Tuning a minibinder against a bacterial acetyltransferase

The target was an acetyltransferase from Alphaproteobacteria: MLETQRLILRPSRRADIPELFEFLGNAVAMQHTHSDKTLRECQRRVMVHEWRRRRDGCAPWVVVRREDGRIIGWGGLYEDPFDPGWNYEVGYYFRPEVWGNGYASELVSAALGFADTQLKLPEVWAMAHPDNSGSQRVLEKAGFVFARRLHDRNRLLFRRRRPITDP

The starting design was a 77-residue minibinder: SERRRELMEEAKEFRDLFADLAEELAELIKSRRSSGGGHHNSDDFRKEIKILIKFLREIRKDFPEFLKEFIKELKKE

In silico complex, binder last:
């Protein structure tokens, strides 16, 4: 479990699935990526990632807003067991009503801090939809640099290298 | 102990995840036969079945390592 200024970042539990599904299963919230069609599909995605936490050293966090205890997102540092081969990635999903409040940047900063200090990863990757300028800006502000376009996936691939001197 | 309680919850999560994936696999195989693959991409069904089998195998392989840790914690009194 990690804490930031406004966020609590913790492992997912089966009891969280209905609340997570409110946005992970919402077409508008997930307009630039995969939307879970059923509660079962959401549970599979979330809980497979949680099982992988023991092996990988990381997995997406449930993002809880400290102010009111509400689950507002899901994401962080992970390896994707459903699309393997991309090494460690950063990704995130938030409820639409909290977009534009800097929560994504706050989560990404915490994830990169964890990657740098706990896992000591030399580099971390991320993908963003070409039309998702918000995600691109978040990644760039966090020190990710555009690497290449993935035409087969309609995605932009970004890379962030660990700073030579750990902050 | 609190660590013991945590490991008990993890054991339940292992059991539940394995059961969920096994049930999903069984239903998907049955659904593929029922649907005849007509309006569903048969490659999508095949890929999903393969990934479910992969996860079931991996979870089964991970359980002995978890059990060793669990027994180790039980011996701490």

The target site had a hydrophobic center, formed by helical Met47, Val48 and Trp51 and loop residues Pro81 and Phe82. Around it lay Gln43 and a positively charged rim of Arg14, Arg40, Arg44, Arg54 and Arg55. The binder met this surface with two helices, setting nonpolar side chains against the center and acidic ones against the rim.

All structures and outcomes here were computed, not measured. Each mutant was made from the current lead, initially the starting design, and its mutations were carried forward only if it fared better.

The first mutant carried Phe55Trp in helix 2. Of the two designs, the current lead was the better predicted binder. The binder's Phe55 had rested against target Val48, Pro81 and Phe82. Tryptophan kept Val48 and Phe82 but traded Pro81 for target Trp51, which lost its packing with binder Asp62. The larger ring probably fitted this space less well.

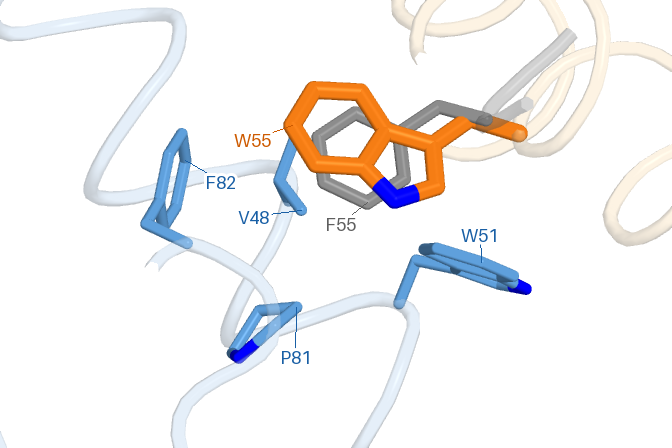
Phe55Trp is shown near target Val48, Trp51, Pro81 and Phe82, with the old side chain gray, the new one orange and target residues blue. In every panel, a dashed line is a polar contact in that particular model; the description keeps to bonds found in a majority of the models.

Phe14His and Glu24Val, both in helix 1, placed the next mutant below the current lead in predicted binding. Histidine still lay against target Trp51. Valine touched target Arg44 but gave up the glutamate's salt bridge to it and its contact with Arg40. Binder Glu48 and Glu69 also lost salt bridges, while Glu23 gained one. Poorer charge pairing was a plausible cause, although neither mutation was tested alone.

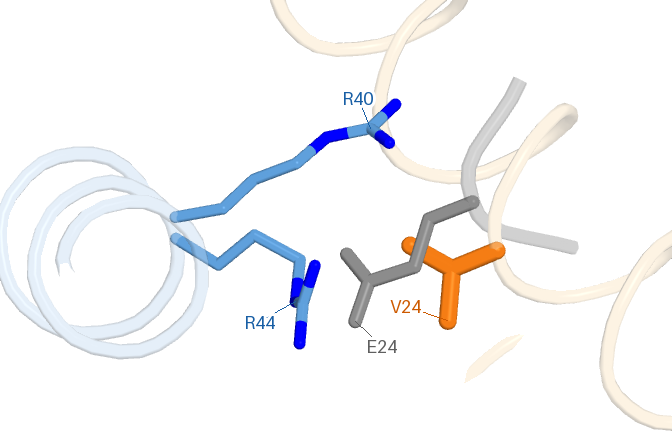
Glu24Val is shown with target Arg40 and Arg44.

With Leu52Phe and Glu69Lys in helix 2, predicted affinity was severely compromised. The binder's Leu52 had only grazed target Arg44, and its Glu69 had paired with target Arg54. The mutant could not be placed reliably on the target, leaving no new contacts to read. Added bulk, a positive charge facing arginine, or both may have been responsible.

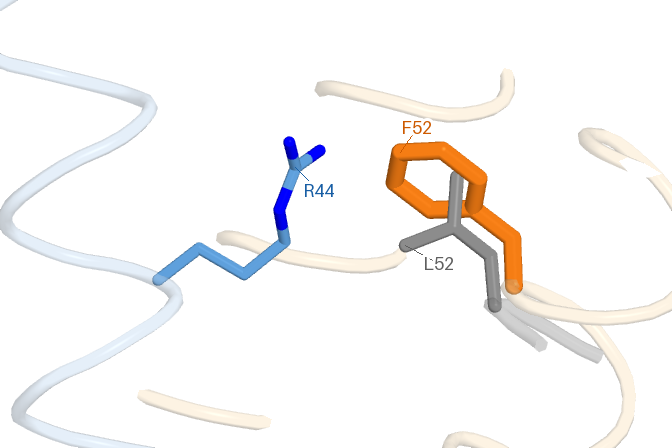
Leu52Phe is shown with target Arg44.

Glu10Phe in helix 1 and Glu58Leu in helix 2 were together predicted to be highly detrimental to binding. These glutamates had formed salt bridges with target Arg54 and Arg55, respectively, and the second had also touched target Trp51. No dependable binding arrangement emerged, perhaps because two charge pairs were removed at once.

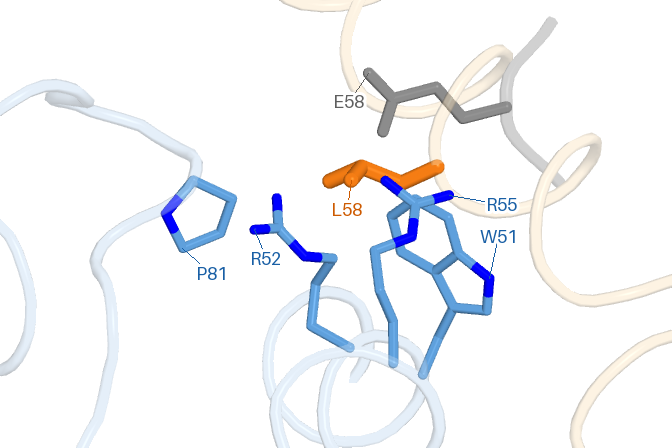
Glu58Leu is overlaid on the earlier design's pose, near target Trp51, Arg52, Arg55 and Pro81.

Between the current lead and the helix 2 mutant Phe66Ser, the prediction favored the lead. Phenylalanine had only brushed target Arg54, whereas serine formed a hydrogen bond to it. The contacts did not explain the decline, a reminder that a new hydrogen bond need not improve a design.

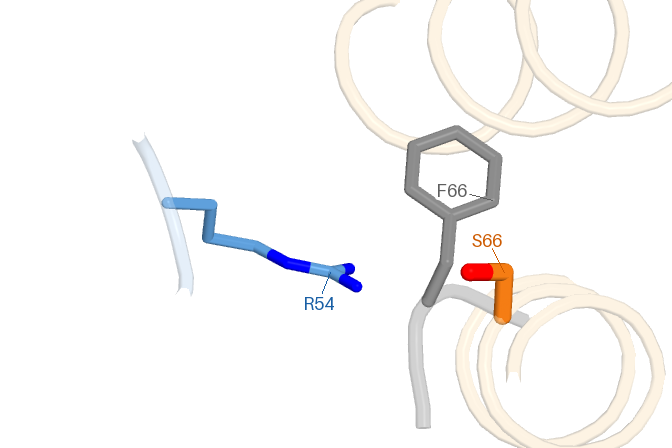
Phe66Ser is shown with target Arg54.

Leu21Asn in helix 1, combined with Glu58Ala in helix 2, fell far below the current lead in computed binding. The mutant's position on the target was uncertain. Asparagine put a polar amide where leucine had lain along target Arg44, and alanine removed the side chain that had reached target Trp51 and Arg55. Either loss could have mattered.

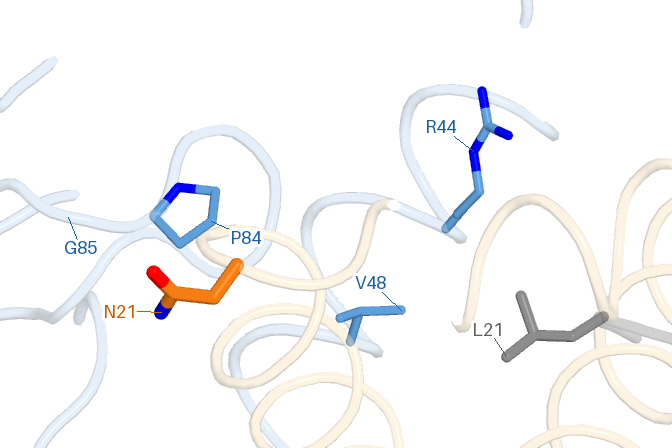
Leu21Asn is overlaid on the earlier design's pose, near target Arg44, Val48, Pro84 and Gly85.

For Asp20Glu in helix 1 with Ile59His in helix 2, expected affinity was greatly reduced. Binder Asp20 had engaged target Arg14 and Gln43, while binder Ile59 had pressed against target Trp51. The mutant gave no trustworthy complex. Since glutamate preserved the charge, the more polar histidine was the likelier cause, though this pair could not establish that.

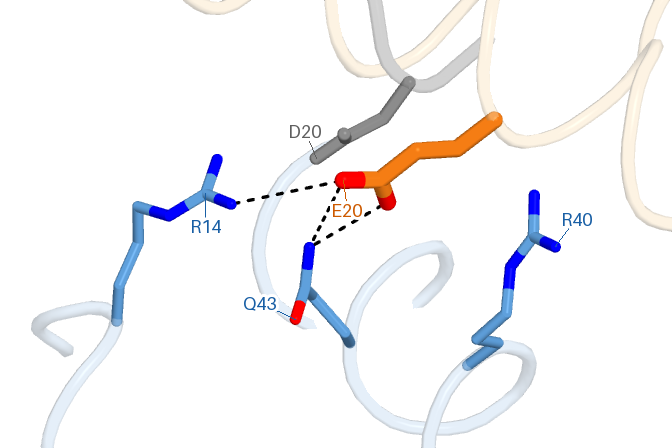
Asp20Glu is shown with target Arg14, Arg40 and Gln43.

Applied together in helix 2, Ile59Thr and Phe66Gln were predicted to be very harmful to binding. Again the placement was unreliable. Threonine offered less nonpolar surface to target Trp51, and glutamine replaced the ring near target Arg54. Both positions had now appeared twice in poorer mutants with polar replacements, suggesting that their hydrophobic character mattered.

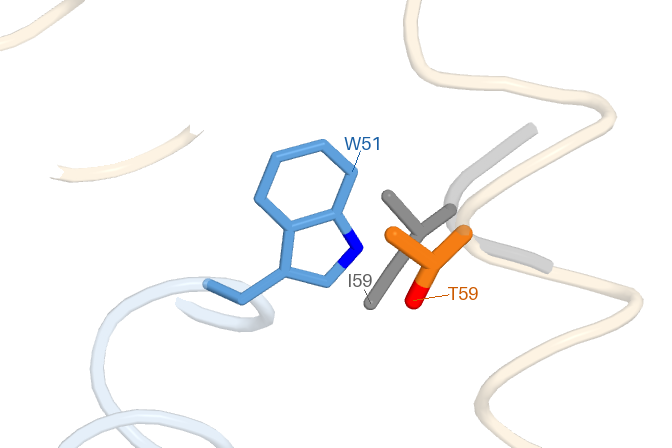
Ile59Thr is shown with target Trp51.

Of the current lead and the helix 2 mutant Asp62Lys, neither was clearly the better predicted binder, so the lead stayed. Lysine lost the aspartate's hydrogen bond to target Trp51 and salt bridge to Arg55, but lay against both residues. Elsewhere, binder Glu13 and Glu23 gained salt bridges, Glu69 lost one, and Glu48 came near the like charge of target Glu41. These changes may have roughly cancelled.

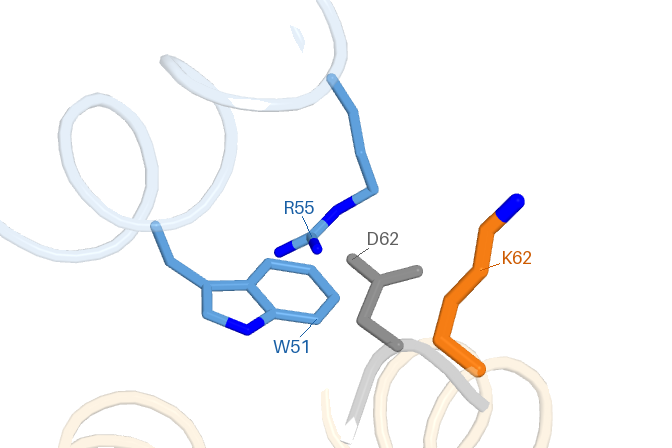
Asp62Lys is shown with target Trp51 and Arg55.

Asp16Thr in helix 1 and Pro64Ala in helix 2 lifted predicted binding above that of the current lead, and both were kept. Threonine retained the packing against target Arg14 without the aspartate's salt bridge, and position 64 had no consistent target contact before or after. The contacts thus offered no explanation. Replacing proline, which disrupts backbone hydrogen bonding, may have steadied helix 2, but that mutation was not isolated.

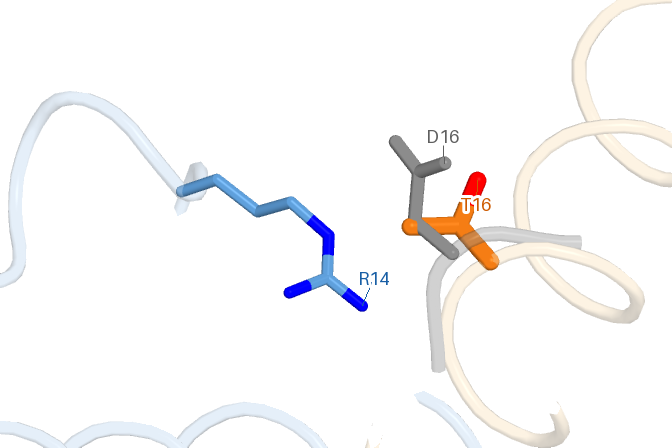
Asp16Thr is shown with target Arg14.

Modelled affinity for Glu48Asp with Leu52Asp, both in helix 2, was badly compromised. Binder Glu48 had formed a salt bridge with target Arg44, which binder Leu52 lightly touched. No convincing bound arrangement was found for the mutant. The shorter acid at 48 may have lacked reach, and two aspartates a turn apart may have destabilized the helix.

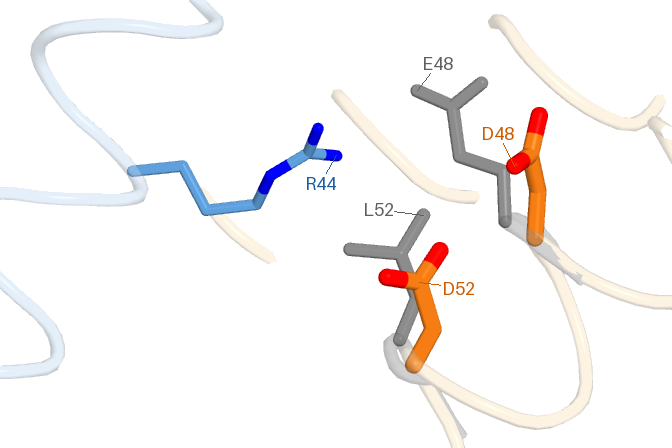
Glu48Asp and Leu52Asp are overlaid on the earlier design's pose, near target Arg44.

Glu10Ile in helix 1 was predicted to benefit binding, and this mutant became the current lead. Isoleucine gave up the salt bridge to target Arg54 but still leaned on that residue and also reached Trp51. Binder Glu13 and Phe63 gained contact with the same tryptophan, while Glu58 lost it. Better coverage of the ring apparently outweighed the charge pair. The earlier Glu10Phe and Glu58Leu result was therefore unlikely to reflect a need for acid at position 10.

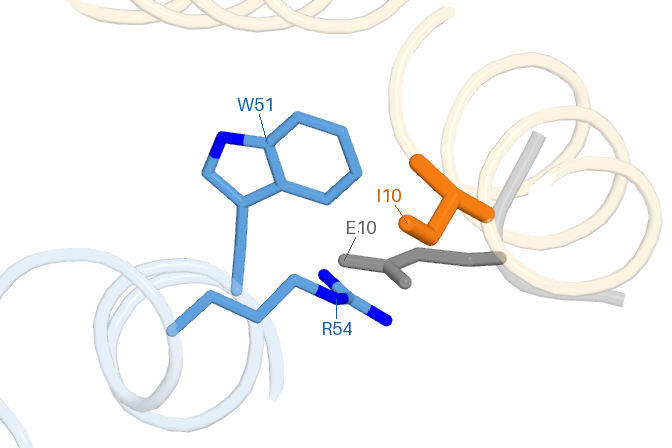
Glu10Ile is shown with target Trp51 and Arg54.

Compared with the helix 1 mutant Leu21Glu, the current lead was by far the better predicted binder. Leucine had covered target Arg44 and Val48. Glutamate formed a salt bridge with Arg44 but no longer touched Val48, and neither did binder Leu17 or Phe55. Binder Glu48 also lost its bridge to target Arg44, although binder Glu24 gained one to target Arg40. A charge here seemed to disrupt the hydrophobic center.

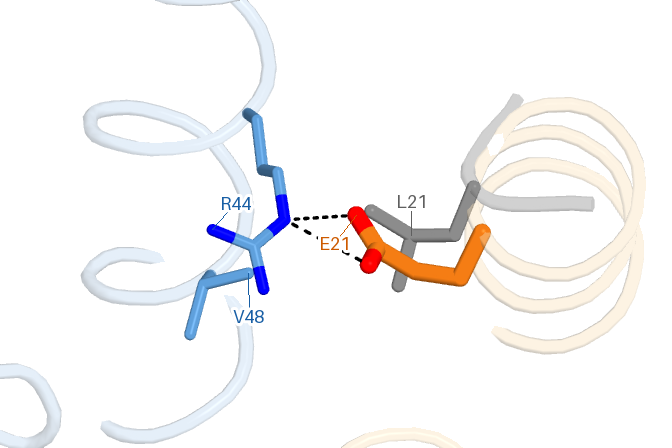
Leu21Glu is shown with target Arg44 and Val48.

Asp20Glu returned in helix 1, now with Ile51Gln in helix 2. The prediction placed this mutant above the current lead, and both mutations were carried forward. Glutamate preserved the salt bridge to target Arg14 and the hydrogen bond to Gln43. Glutamine settled against target Phe82, whereas isoleucine in the preceding lead had only skimmed target Arg44. Binder Glu13 switched its salt bridge from target Arg54 to Arg14, and binder Leu17 lost touch with target Val48. The credit could not be divided, but the result pointed further toward Ile59His as the earlier problem.

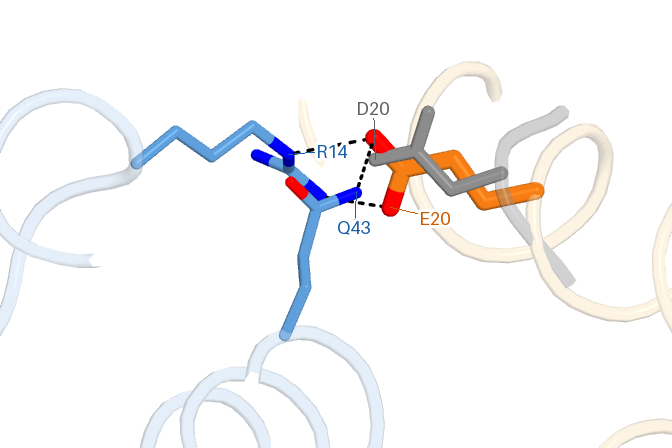
Asp20Glu is shown with target Arg14 and Gln43.

With Asp62Arg and Phe63Tyr in helix 2, computed affinity dropped sharply. Arginine still touched target Trp51 and Arg55, but lost the hydrogen bond to the former and brought a like charge close to the latter. Tyrosine lost the phenylalanine's contact with target Trp51, and binder Ile10 and Glu13 left that ring too. Because lysine at 62 had been tolerated in an earlier lead, uncovering the tryptophan seemed a better explanation than charge reversal alone.

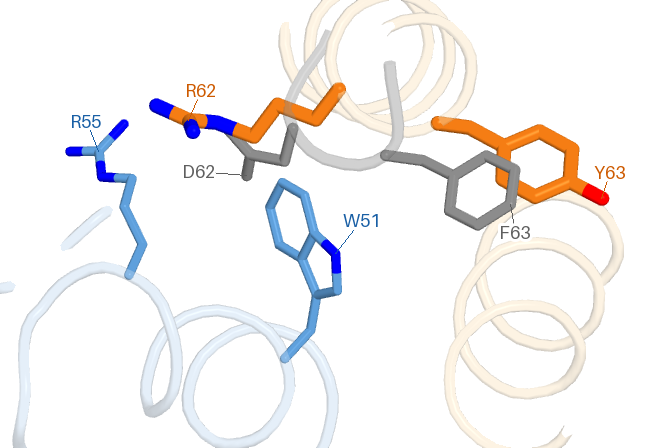
Asp62Arg and Phe63Tyr are shown with target Trp51 and Arg55.

Glu13Leu in helix 1 with Gln51Glu in helix 2 was predicted to be strongly detrimental to binding. The mutant had no reliable position on the target. Leucine could not reproduce the salt bridge to target Arg14 made by binder Glu13, which had also touched target Trp51. The new glutamate put a charge where glutamine had met target Phe82. Both changes could have contributed.

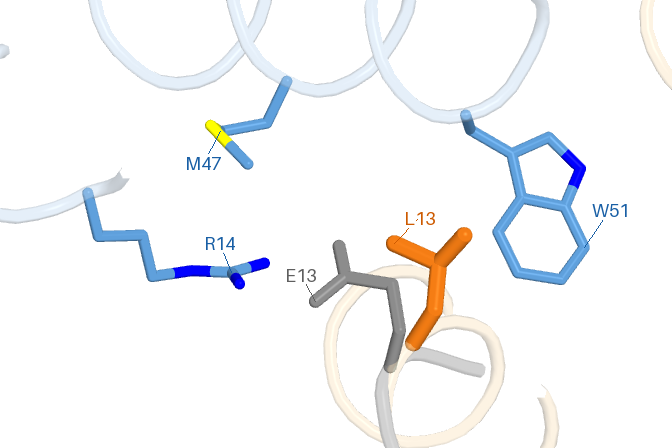
Glu13Leu is overlaid on the earlier design's pose, near target Arg14, Met47 and Trp51.

Between Lys54Arg in helix 2 and the current lead, the prediction had no clear preference, and the lead was retained. Arginine made a hydrogen bond to the backbone of target Pro81 just as lysine had, consistent with one long donor standing in for another.

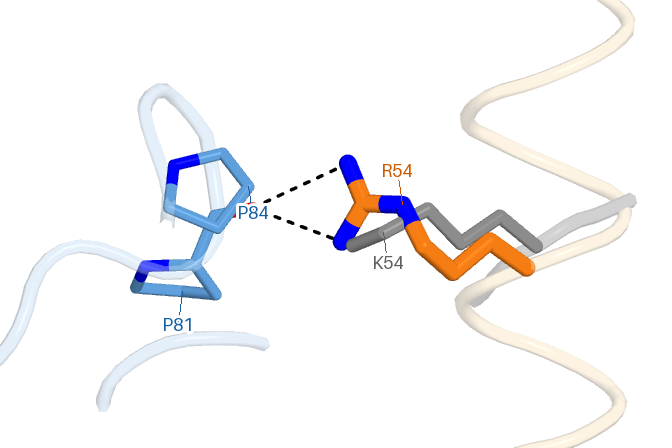
Lys54Arg is shown with target Pro81 and Pro84.

Lys54Gln came out about level with the current lead in predicted binding and was not adopted. Glutamine made no lasting target contact, suggesting that the hydrogen bond to target Pro81 had contributed little.

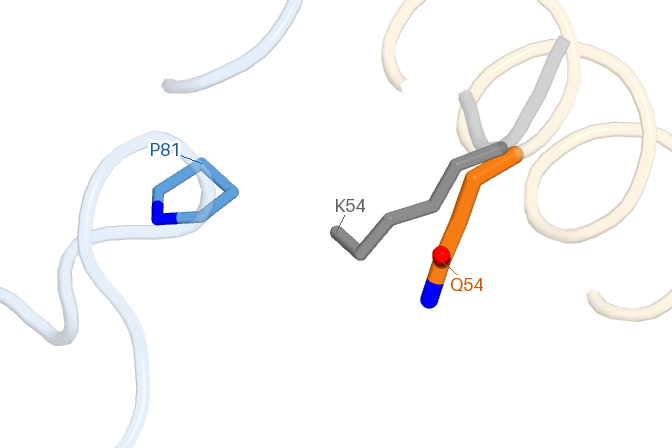
Lys54Gln is shown with target Pro81.

The best design overall carried Glu10Ile, Asp16Thr, Asp20Glu, Ile51Gln and Pro64Ala. Its interface was modelled with confidence, and it was predicted to bind far better than the starting design.

Its sequence was: SERRRELMEIAKEFRTLFAELAEELAELIKSRRSSGGGHHNSDDFRKEIKQLIKFLREIRKDFAEFLKEFIKELKKE

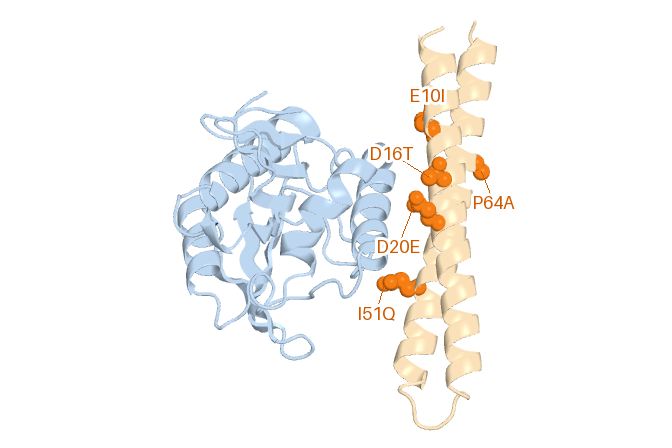
The final complex is shown with the target pale blue, the binder pale orange and side chains that differ from the start as orange spheres.

For this target, the predictions favored a well-covered hydrophobic center. Binder Ile10, Phe14, Leu17, Ile59 and Phe63 surrounded target Trp51, while binder Leu21 and Phe55 covered target Val48. Binder Phe55 and the uncharged Gln51 met the target loop at Phe82. At the rim, the favored design paired glutamates at binder positions 13 and 20 with target Arg14, at 24 and 48 with Arg44, and at 27 with Arg40. Binder position 62 accepted aspartate or lysine, and position 54 accepted lysine, arginine or glutamine.

The predictions argued most directly against an acid at binder position 21, tryptophan at 55 and serine at 66. Paired mutations suggested, less firmly, avoiding polar residues at 59, proline within helix 2 and the loss of glutamate at 13, 24 or 48. They favored salt bridges around the rim so long as these did not cost nonpolar packing on target Val48 and Trp51.